Side-chain changes in an antibody Fv directed at a spider LRRCT domain

The site poses a problem of mixed chemistry: a binder must cover leucine, isoleucine, valine and proline side chains, mostly on loops, while accommodating the polar and charged groups among them. The target is an LRRCT domain-containing protein from Araneus ventricosus, possibly a single domain of it. All structures and effects on binding described here come from computational prediction, not from laboratory measurement.

Target sequence: MPRIQSLNLSNNKLSTIPDGVFSQIQHRLSNLELDDNPLNCDCGFNWLISNKPKYSWTGKCATPEKLKGKSIKDLKSNDLDSCH

Starting Fv: VH: EVQLQQSGPELVQPGASVKISCKTSGYYFEFFLTHWVKQSHGKSLEWIGGIFPINGKASYKQSFKDKATLTVDKSSSTAYMELNSLTSEDSAVYYCATQFLDYWGQGTLVTVSA VL: DILLTQSPAILSVSPGERVSFSCRASQSVGSNLHWFQQRINGSPRLLIEYANTLASGIPSRFSGSGSGTDFTLTINSVESEDIADYYCQQDGSETYTFGSGTKLEIK

This is the structural model for those sequences.
Amino acid sequence: MPRIQSLNLSNNKLSTIPDGVFSQIQHRLSNLELDDNPLNCDCGFNWLISNKPKYSWTGKCATPEKLKGKSIKDLKSNDLDSCH
Amino acid sequence: EVQLQQSGPELVQPGASVKISCKTSGYYFEFFLTHWVKQSHGKSLEWIGGIFPINGKASYKQSFKDKATLTVDKSSSTAYMELNSLTSEDSAVYYCATQFLDYWGQGTLVTVSA
Amino acid sequence: DILLTQSPAILSVSPGERVSFSCRASQSVGSNLHWFQQRINGSPRLLIEYANTLASGIPSRFSGSGSGTDFTLTINSVESEDIADYYCQQDGSETYTFGSGTKLEIK
Repeated sequence: MPRIQSLNLSNNKLSTIPDGVFSQIQHRLSNLELDDNPLNCDCGFNWLISNKPKYSWTGKCATPEKLKGKSIKDLKSNDLDSCH
Repeated sequence: EVQLQQSGPELVQPGASVKISCKTSGYYFEFFLTHWVKQSHGKSLEWIGGIFPINGKASYKQSFKDKATLTVDKSSSTAYMELNSLTSEDSAVYYCATQFLDYWGQGTLVTVSA
Repeated sequence: DILLTQSPAILSVSPGERVSFSCRASQSVGSNLHWFQQRINGSPRLLIEYANTLASGIPSRFSGSGSGTDFTLTINSVESEDIADYYCQQDGSETYTFGSGTKLEIK
């Protein structure tokens, strides 16, 4: 099995990732791959803006339409509507 | 709190199959590998394999590829291991464990009788 | 597969003594070497991860050192609750392997 330093979740049917999934391993994680998932970039991704994790990650928004194609690492607080 | 609860002990006859369950709670099961480990009486631990629940992909130690089959049920957060064609050499305690091997089930004793 | 050889098979010490456990890998595993405790009738318990990092909830009397092929687990002052079997484990390859184990006894 591969080492845990890189976690590849690409090519799945993930629409969101709950806050806390990676919190206990972030010091051991160097890369998180989320390419080719139907990511819905709403309030469920607020933890990325708040926590600024130090591992690198990939993945792009599929929804909402206004964020389609935007990299999740580039999300800013005013991109996430309906959180407020 | 992370918990792995395994099914109870099994007394089985040679040539039979057994399926051991590992019900998990307290973490996001589908994002992490579940390991299976064998321990024969008085002997060391032996890694059997691991399964990644998000895609159901399993990897096995070569010696277990024809012995063990790993599956998952994501909806119940449960991992399974089936052992086939049992012999006395398969009598052991079997453990499931989380990806970093930091949480373990309580073990399932399998006894293959004559 | 990477073979992990632990020596000695049995360590017999008095309470309060310092004890060290040896693990030797057949090939370099870098720092991908971990240590486990198993008490009688218990499940394995992670003690040290990545050669020298104390796992959560583990007393500071435990420590680990080494890299590559030669690794050591140390208990500074042995307590009666430390009676157990101790295993090294590597994840520096495509398969995981465990060492043969060392039994700690209190004389």

Numbering is sequential along each chain, without an antibody scheme. Residues labelled heavy-chain or light-chain are the binder's, and all others are the target's.

In the starting design, the first running best, heavy-chain Tyr28, Phe31 and Phe32 gather around Val21. Heavy-chain Phe52 and Ile54 meet Leu9, and heavy-chain Phe100 lies against Ile4, Ile25 and Arg28. Light-chain Glu49 forms a salt bridge with Arg28.

The first mutant combines heavy-chain I54Y and F100K with light-chain Y50E, presumably making the binder far inferior to the running best. The original residues touch Leu9, Asn12 and Leu14; Ile4, Ile25 and Arg28; and Arg28, respectively. The mutant has no reliable pose. Replacing two aromatic rings with charges may be costly, but the changes cannot be separated.

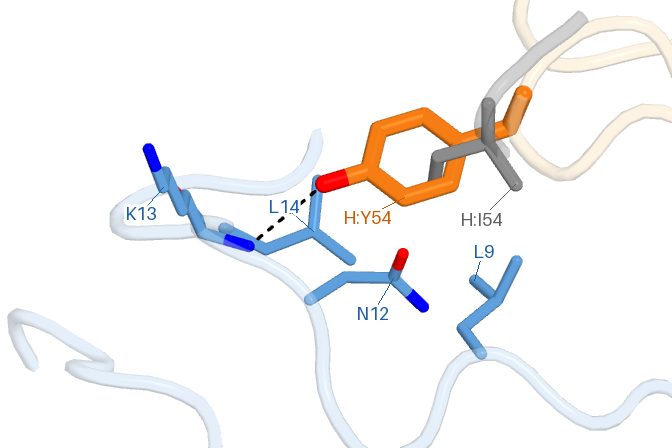
Heavy-chain I54Y near Leu9, Asn12 and Leu14, with the old side chain gray, the new one orange and target residues blue. In every panel, a dashed line is a polar contact in that particular model; the text counts only contacts that most of the models share.

With heavy-chain F52M and light-chain T53L, predicted affinity rises, and both are carried forward. The methionine, in CDR-H2, keeps the contact with Leu9. The leucine, in CDR-L2, reaches Pro2 and Ile4 where threonine had no stable contact, plausibly extending the nonpolar interface. As the pose shifts, heavy-chain Asn55 hydrogen-bonds to Asn12 and heavy-chain Phe100 trades Arg28 for Gln5.

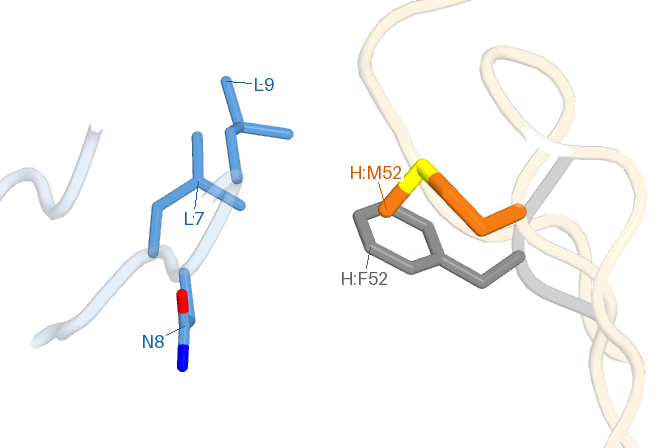
Heavy-chain F52M beside Leu7, Asn8 and Leu9.

In the presence of heavy-chain F31I and light-chain Y50W, modelled binding appears essentially unaffected, and the running best stays. The CDR-H1 isoleucine meets Leu9 and Phe22 instead of Leu14, Pro18 and Val21. The tryptophan still touches Gln5 but lacks the tyrosine's hydrogen bond to it and its contact with Ile4. The pose moves, and gains and losses may cancel.

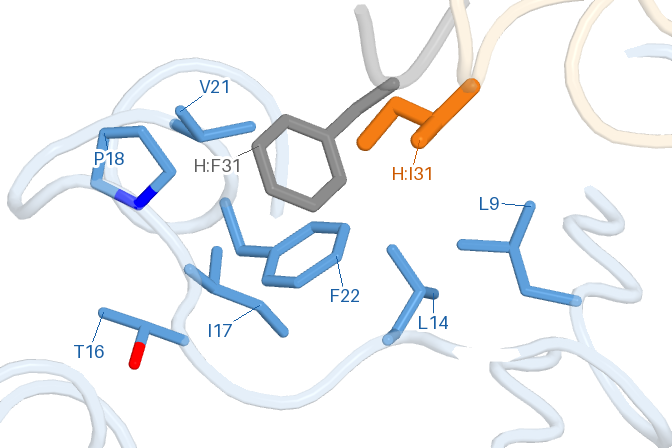
Heavy-chain F31I among Leu9, Leu14, Pro18, Val21 and Phe22.

Heavy-chain D102P with light-chain E94K presumably makes the binder superior to the running best, and both are kept. The CDR-H3 proline gives up a salt bridge to Arg28, while neither residue at the CDR-L3 position steadily touches the target. The contacts do not explain the gain; loop stiffening or altered net charge might.

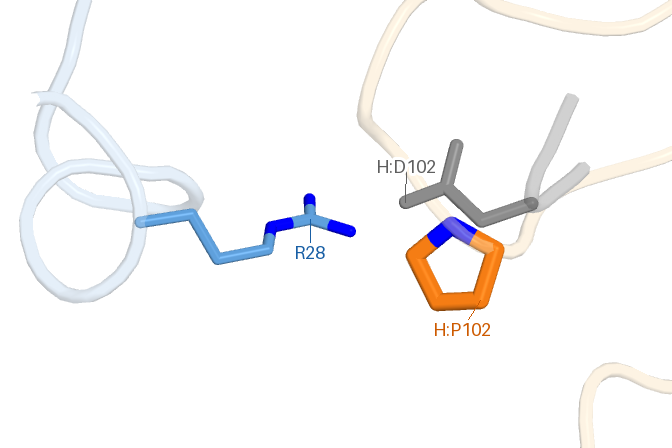
Heavy-chain D102P and Arg28.

When heavy-chain Y28R, F100S and L101Q are introduced, predicted affinity falls sharply. In the running best, the tyrosine covers Pro18, Gly20 and Val21 and hydrogen-bonds to the Asp19 backbone, the phenylalanine contacts Gln5, Leu7 and Ile25, and the leucine meets Gln24. The mutant cannot be placed with confidence, perhaps because so much nonpolar surface is lost at once.

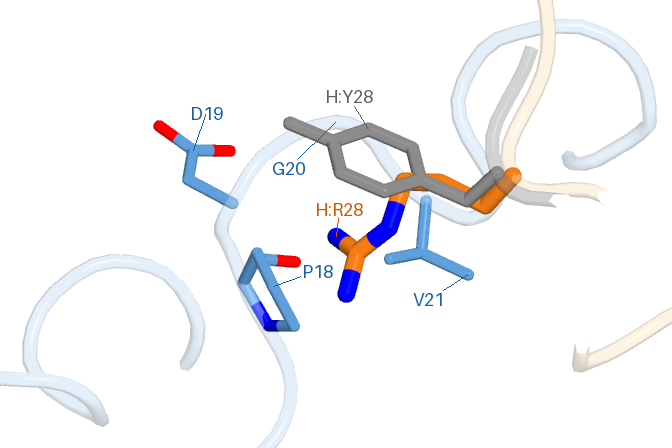
Heavy-chain Y28R, laid onto the earlier design's pose, near Pro18, Asp19, Gly20 and Val21.

With heavy-chain T34V and Q99P and light-chain E49M, computed binding appears enhanced, and this mutant becomes the running best. The framework methionine rests against Arg28 without the glutamate's salt bridge. Neither new heavy-chain residue holds a target contact, although the glutamine had grazed Leu7. Heavy-chain Leu101 gains a backbone hydrogen bond with Arg28, and heavy-chain Tyr103 a hydrogen bond to Gln24, suggesting a better-seated CDR-H3.

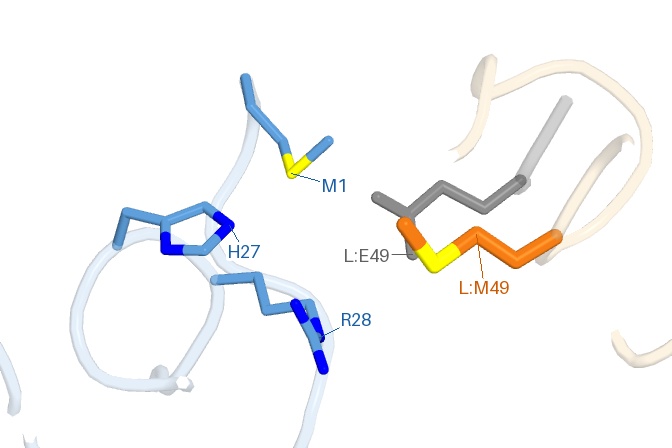
Light-chain E49M near Met1, His27 and Arg28.

Heavy-chain M52V and I54V with light-chain M49Q are expected to leave the binder far inferior to the running best. The first valine loses a faint contact with Leu9, the second keeps Asn12 and Leu14, and the glutamine only brushes Gln5 and Arg28. The hydrogen bonds to Asp19 and Gln24 disappear. Shorter or more polar side chains may loosen the fit.

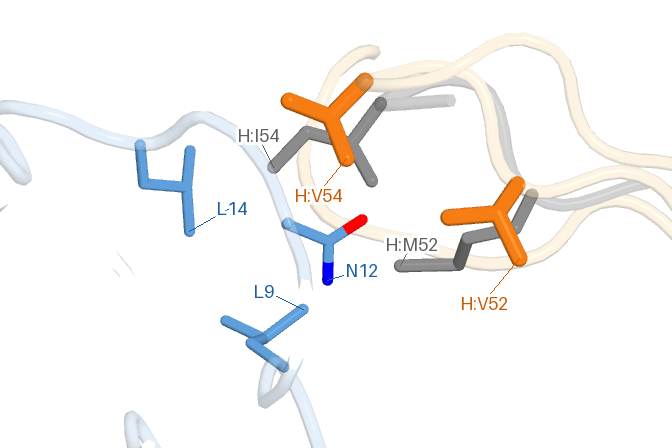
Heavy-chain I54V and M52V beside Leu9, Asn12 and Leu14.

On adding heavy-chain I54L and light-chain Y96W, predicted affinity holds, and neither is adopted here. Leucine, an isomer of isoleucine, preserves the contacts with Asn12 and Leu14, and neither CDR-L3 aromatic engages the target steadily. Heavy-chain Phe100 picks up Ile25 and Leu29 without evident benefit.

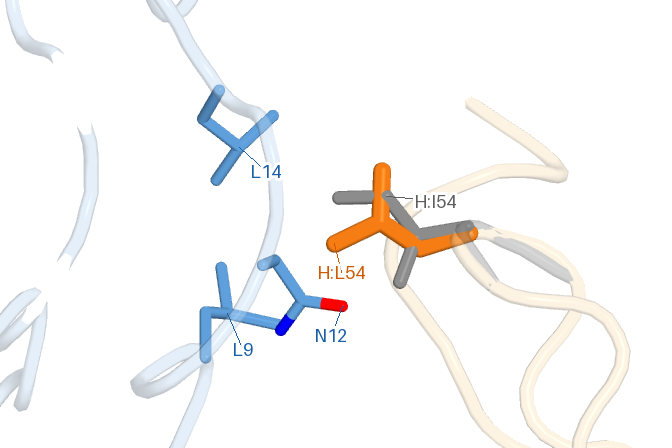
Heavy-chain I54L beside Leu9, Asn12 and Leu14.

In the presence of heavy-chain L101R and light-chain L53I, modelled binding appears greatly diminished. The arginine loses the backbone hydrogen bond with Arg28 and brings a like charge near it, which may be unfavorable. The isoleucine adds Met1 and Ile4 to the existing Pro2 contact, so broader contact there does not rescue the pair.

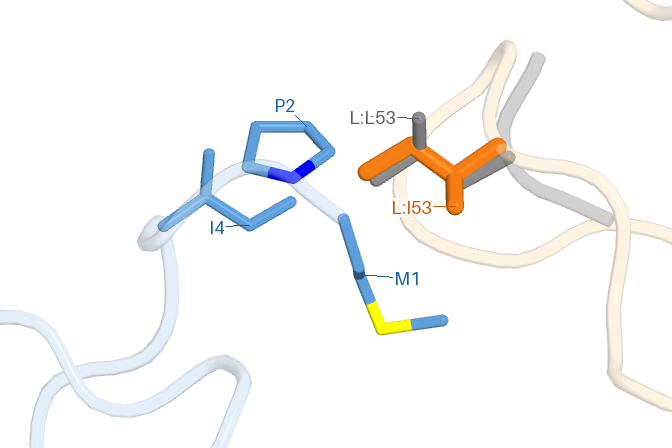
Light-chain L53I with Met1, Pro2 and Ile4.

Heavy-chain F32V with L101M presumably yields a much poorer binder than the running best. The phenylalanine had lain on Val21 and Ile25, and the leucine's backbone had bonded to Arg28; no dependable pose emerges for the mutant. Both replacements are nonpolar, suggesting that size and shape matter as well as hydrophobicity.

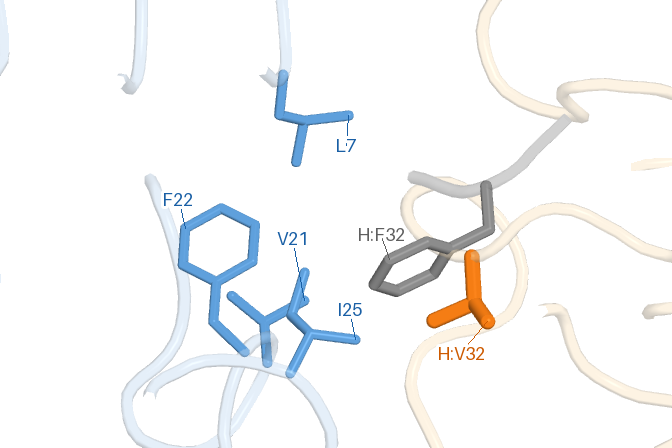
Heavy-chain F32V near Leu7, Val21, Phe22 and Ile25.

When heavy-chain L33P and I54L join light-chain L53P, predicted affinity rises, and all three are carried forward. The heavy-chain proline, like its predecessor, has no steady target contact, but neighboring heavy-chain Phe32 gains Phe22. The new leucine adds Leu9 to Asn12 and Leu14, and the light-chain proline adds Met1 to Pro2, although the Gln24 hydrogen bond is lost. Since I54L appeared earlier in a neutral mutant, the prolines may contribute by shaping their loops.

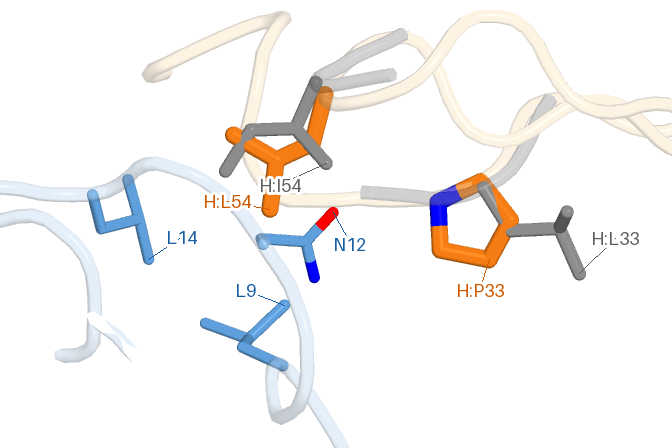
Heavy-chain I54L and L33P, with Leu9, Asn12 and Leu14.

With heavy-chain Y28N and F100W and light-chain Y50T, computed binding appears much diminished. The asparagine retains only Val21, and the threonine loses Ile4 and the hydrogen bond to Gln5. The tryptophan reaches Ile25 and Leu29 but forfeits the phenylalanine's backbone hydrogen bond with Gln5, and the pose shifts. Added bulk apparently cannot compensate.

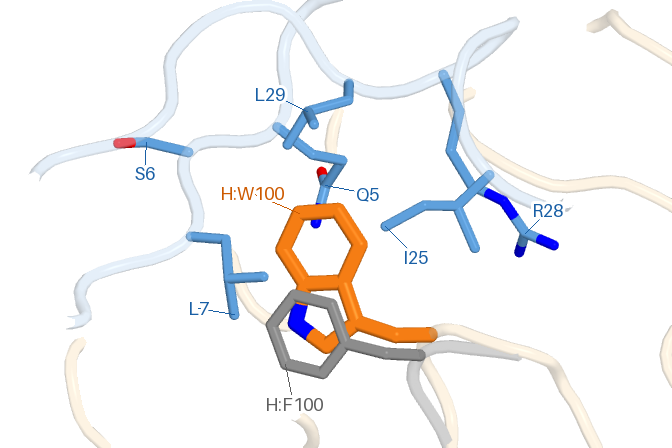
Heavy-chain F100W among Gln5, Ser6, Leu7, Ile25, Arg28 and Leu29.

Heavy-chain Y28S, F100W and L101N are predicted to make the binder markedly inferior to the running best. Serine gives up Pro18, Asp19 and Gly20, tryptophan again lacks the Gln5 hydrogen bond, and asparagine scarcely reaches Arg28. The resemblance to the preceding mutant implicates the two shared positions without isolating either.

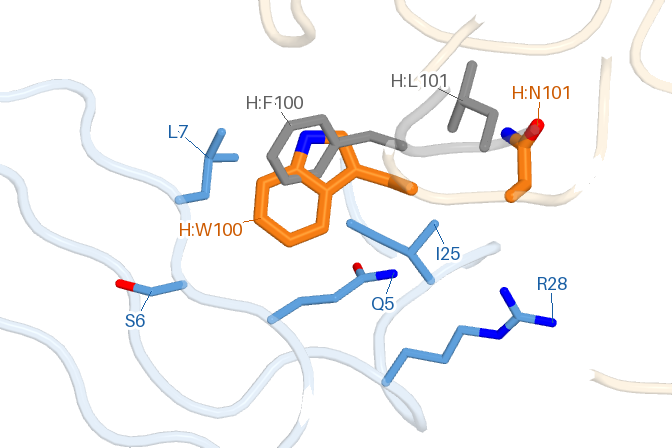
Heavy-chain F100W and L101N near Gln5, Leu7, Ile25 and Arg28.

Once light-chain Y50D, P53V and L54M are introduced into CDR-L2, expected affinity falls steeply. The aspartate forms a salt bridge with Arg3 and still hydrogen-bonds to Gln5, but loses Ile4. The valine relinquishes Met1 and Pro2, the methionine loses a slight touch on Met1, and the pose moves. The new charge pair seems a poor exchange for packing on the target's N-terminus.

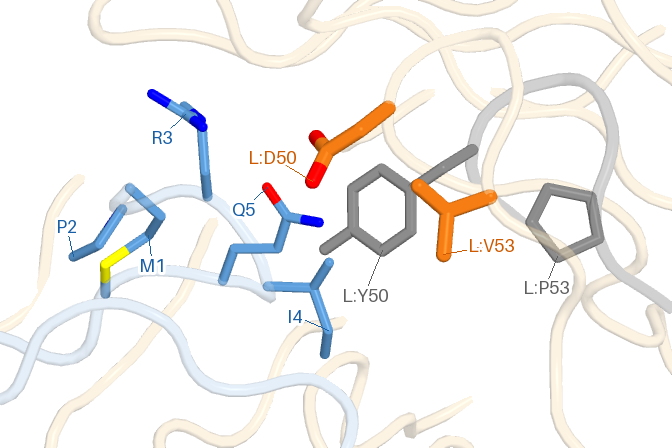
Light-chain Y50D and P53V along Met1, Pro2, Arg3, Ile4 and Gln5.

In the presence of heavy-chain L54Q and light-chain M49Y, modelled binding appears diminished. The glutamine keeps Leu14 but leaves Leu9 and Asn12 for Lys13, hydrogen-bonding to its backbone. The tyrosine retains Met1 and Arg28, while heavy-chain Phe100 loses its hydrogen bond with Gln5. A polar amide may suit this leucine-rich patch less well.

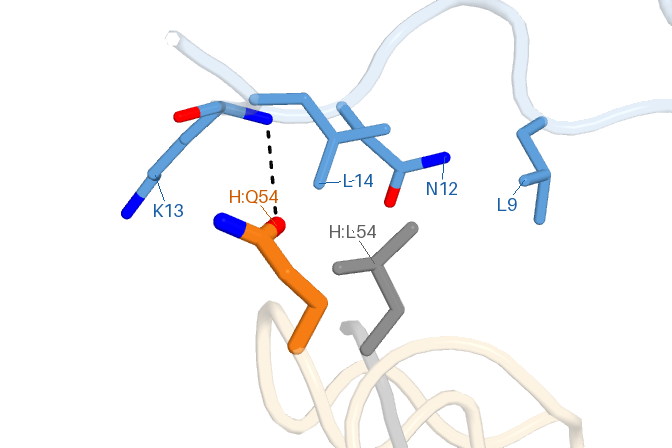
Heavy-chain L54Q with Leu9, Asn12, Lys13 and Leu14.

The best design overall is the mutant that introduced heavy-chain L33P and I54L with light-chain L53P. It also carries heavy-chain T34V, F52M, Q99P and D102P and light-chain E49M and E94K. Its interface is confidently modelled, and it is predicted to bind far better than the starting Fv.

Final Fv: VH: EVQLQQSGPELVQPGASVKISCKTSGYYFEFFPVHWVKQSHGKSLEWIGGIMPLNGKASYKQSFKDKATLTVDKSSSTAYMELNSLTSEDSAVYYCATPFLPYWGQGTLVTVSA VL: DILLTQSPAILSVSPGERVSFSCRASQSVGSNLHWFQQRINGSPRLLIMYANPLASGIPSRFSGSGSGTDFTLTINSVESEDIADYYCQQDGSKTYTFGSGTKLEIK

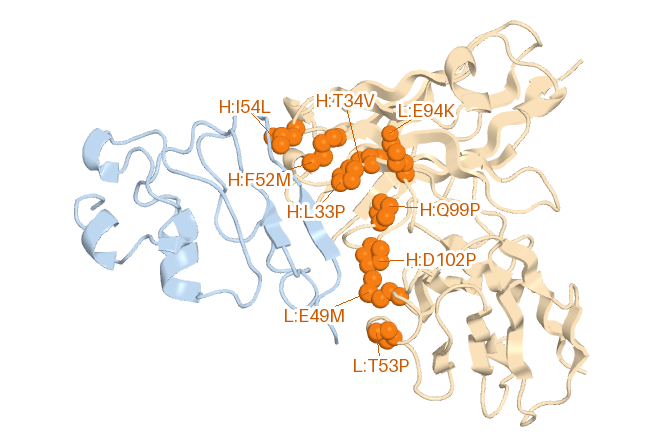
The final complex, with the target pale blue, the binder pale orange and side chains that differ from the start as orange spheres.

The predictions favor broad nonpolar coverage secured by uncharged hydrogen bonds, although every mutant combines changes and single-position preferences remain inferences. The surface from Pro18 to Ile25 suits aromatic rings at heavy-chain Tyr28, Phe31 and Phe32, with isoleucine apparently tolerated at the second. Leu9 and Leu14 suit leucine or isoleucine at heavy-chain position 54, beside heavy-chain Asn55 bonding to Asn12. Heavy-chain Phe100 packs on Ser6 and Leu7 and, with heavy-chain Leu101, supplies backbone hydrogen bonds to the Gln5 and Arg28 region. The target's N-terminus suits an aromatic at light-chain position 50, flanked by nonpolar light-chain Met49 and Pro53.

Salt bridges to Arg28 appear dispensable, and prolines at heavy-chain positions 33, 99 and 102 accompany predicted gains. The predictions argue against shrinking the aromatic contacts to small or charged residues, shortening the CDR-H2 side chains or making heavy-chain position 54 polar, and replacing heavy-chain Phe100 or Leu101, even with another hydrophobic residue.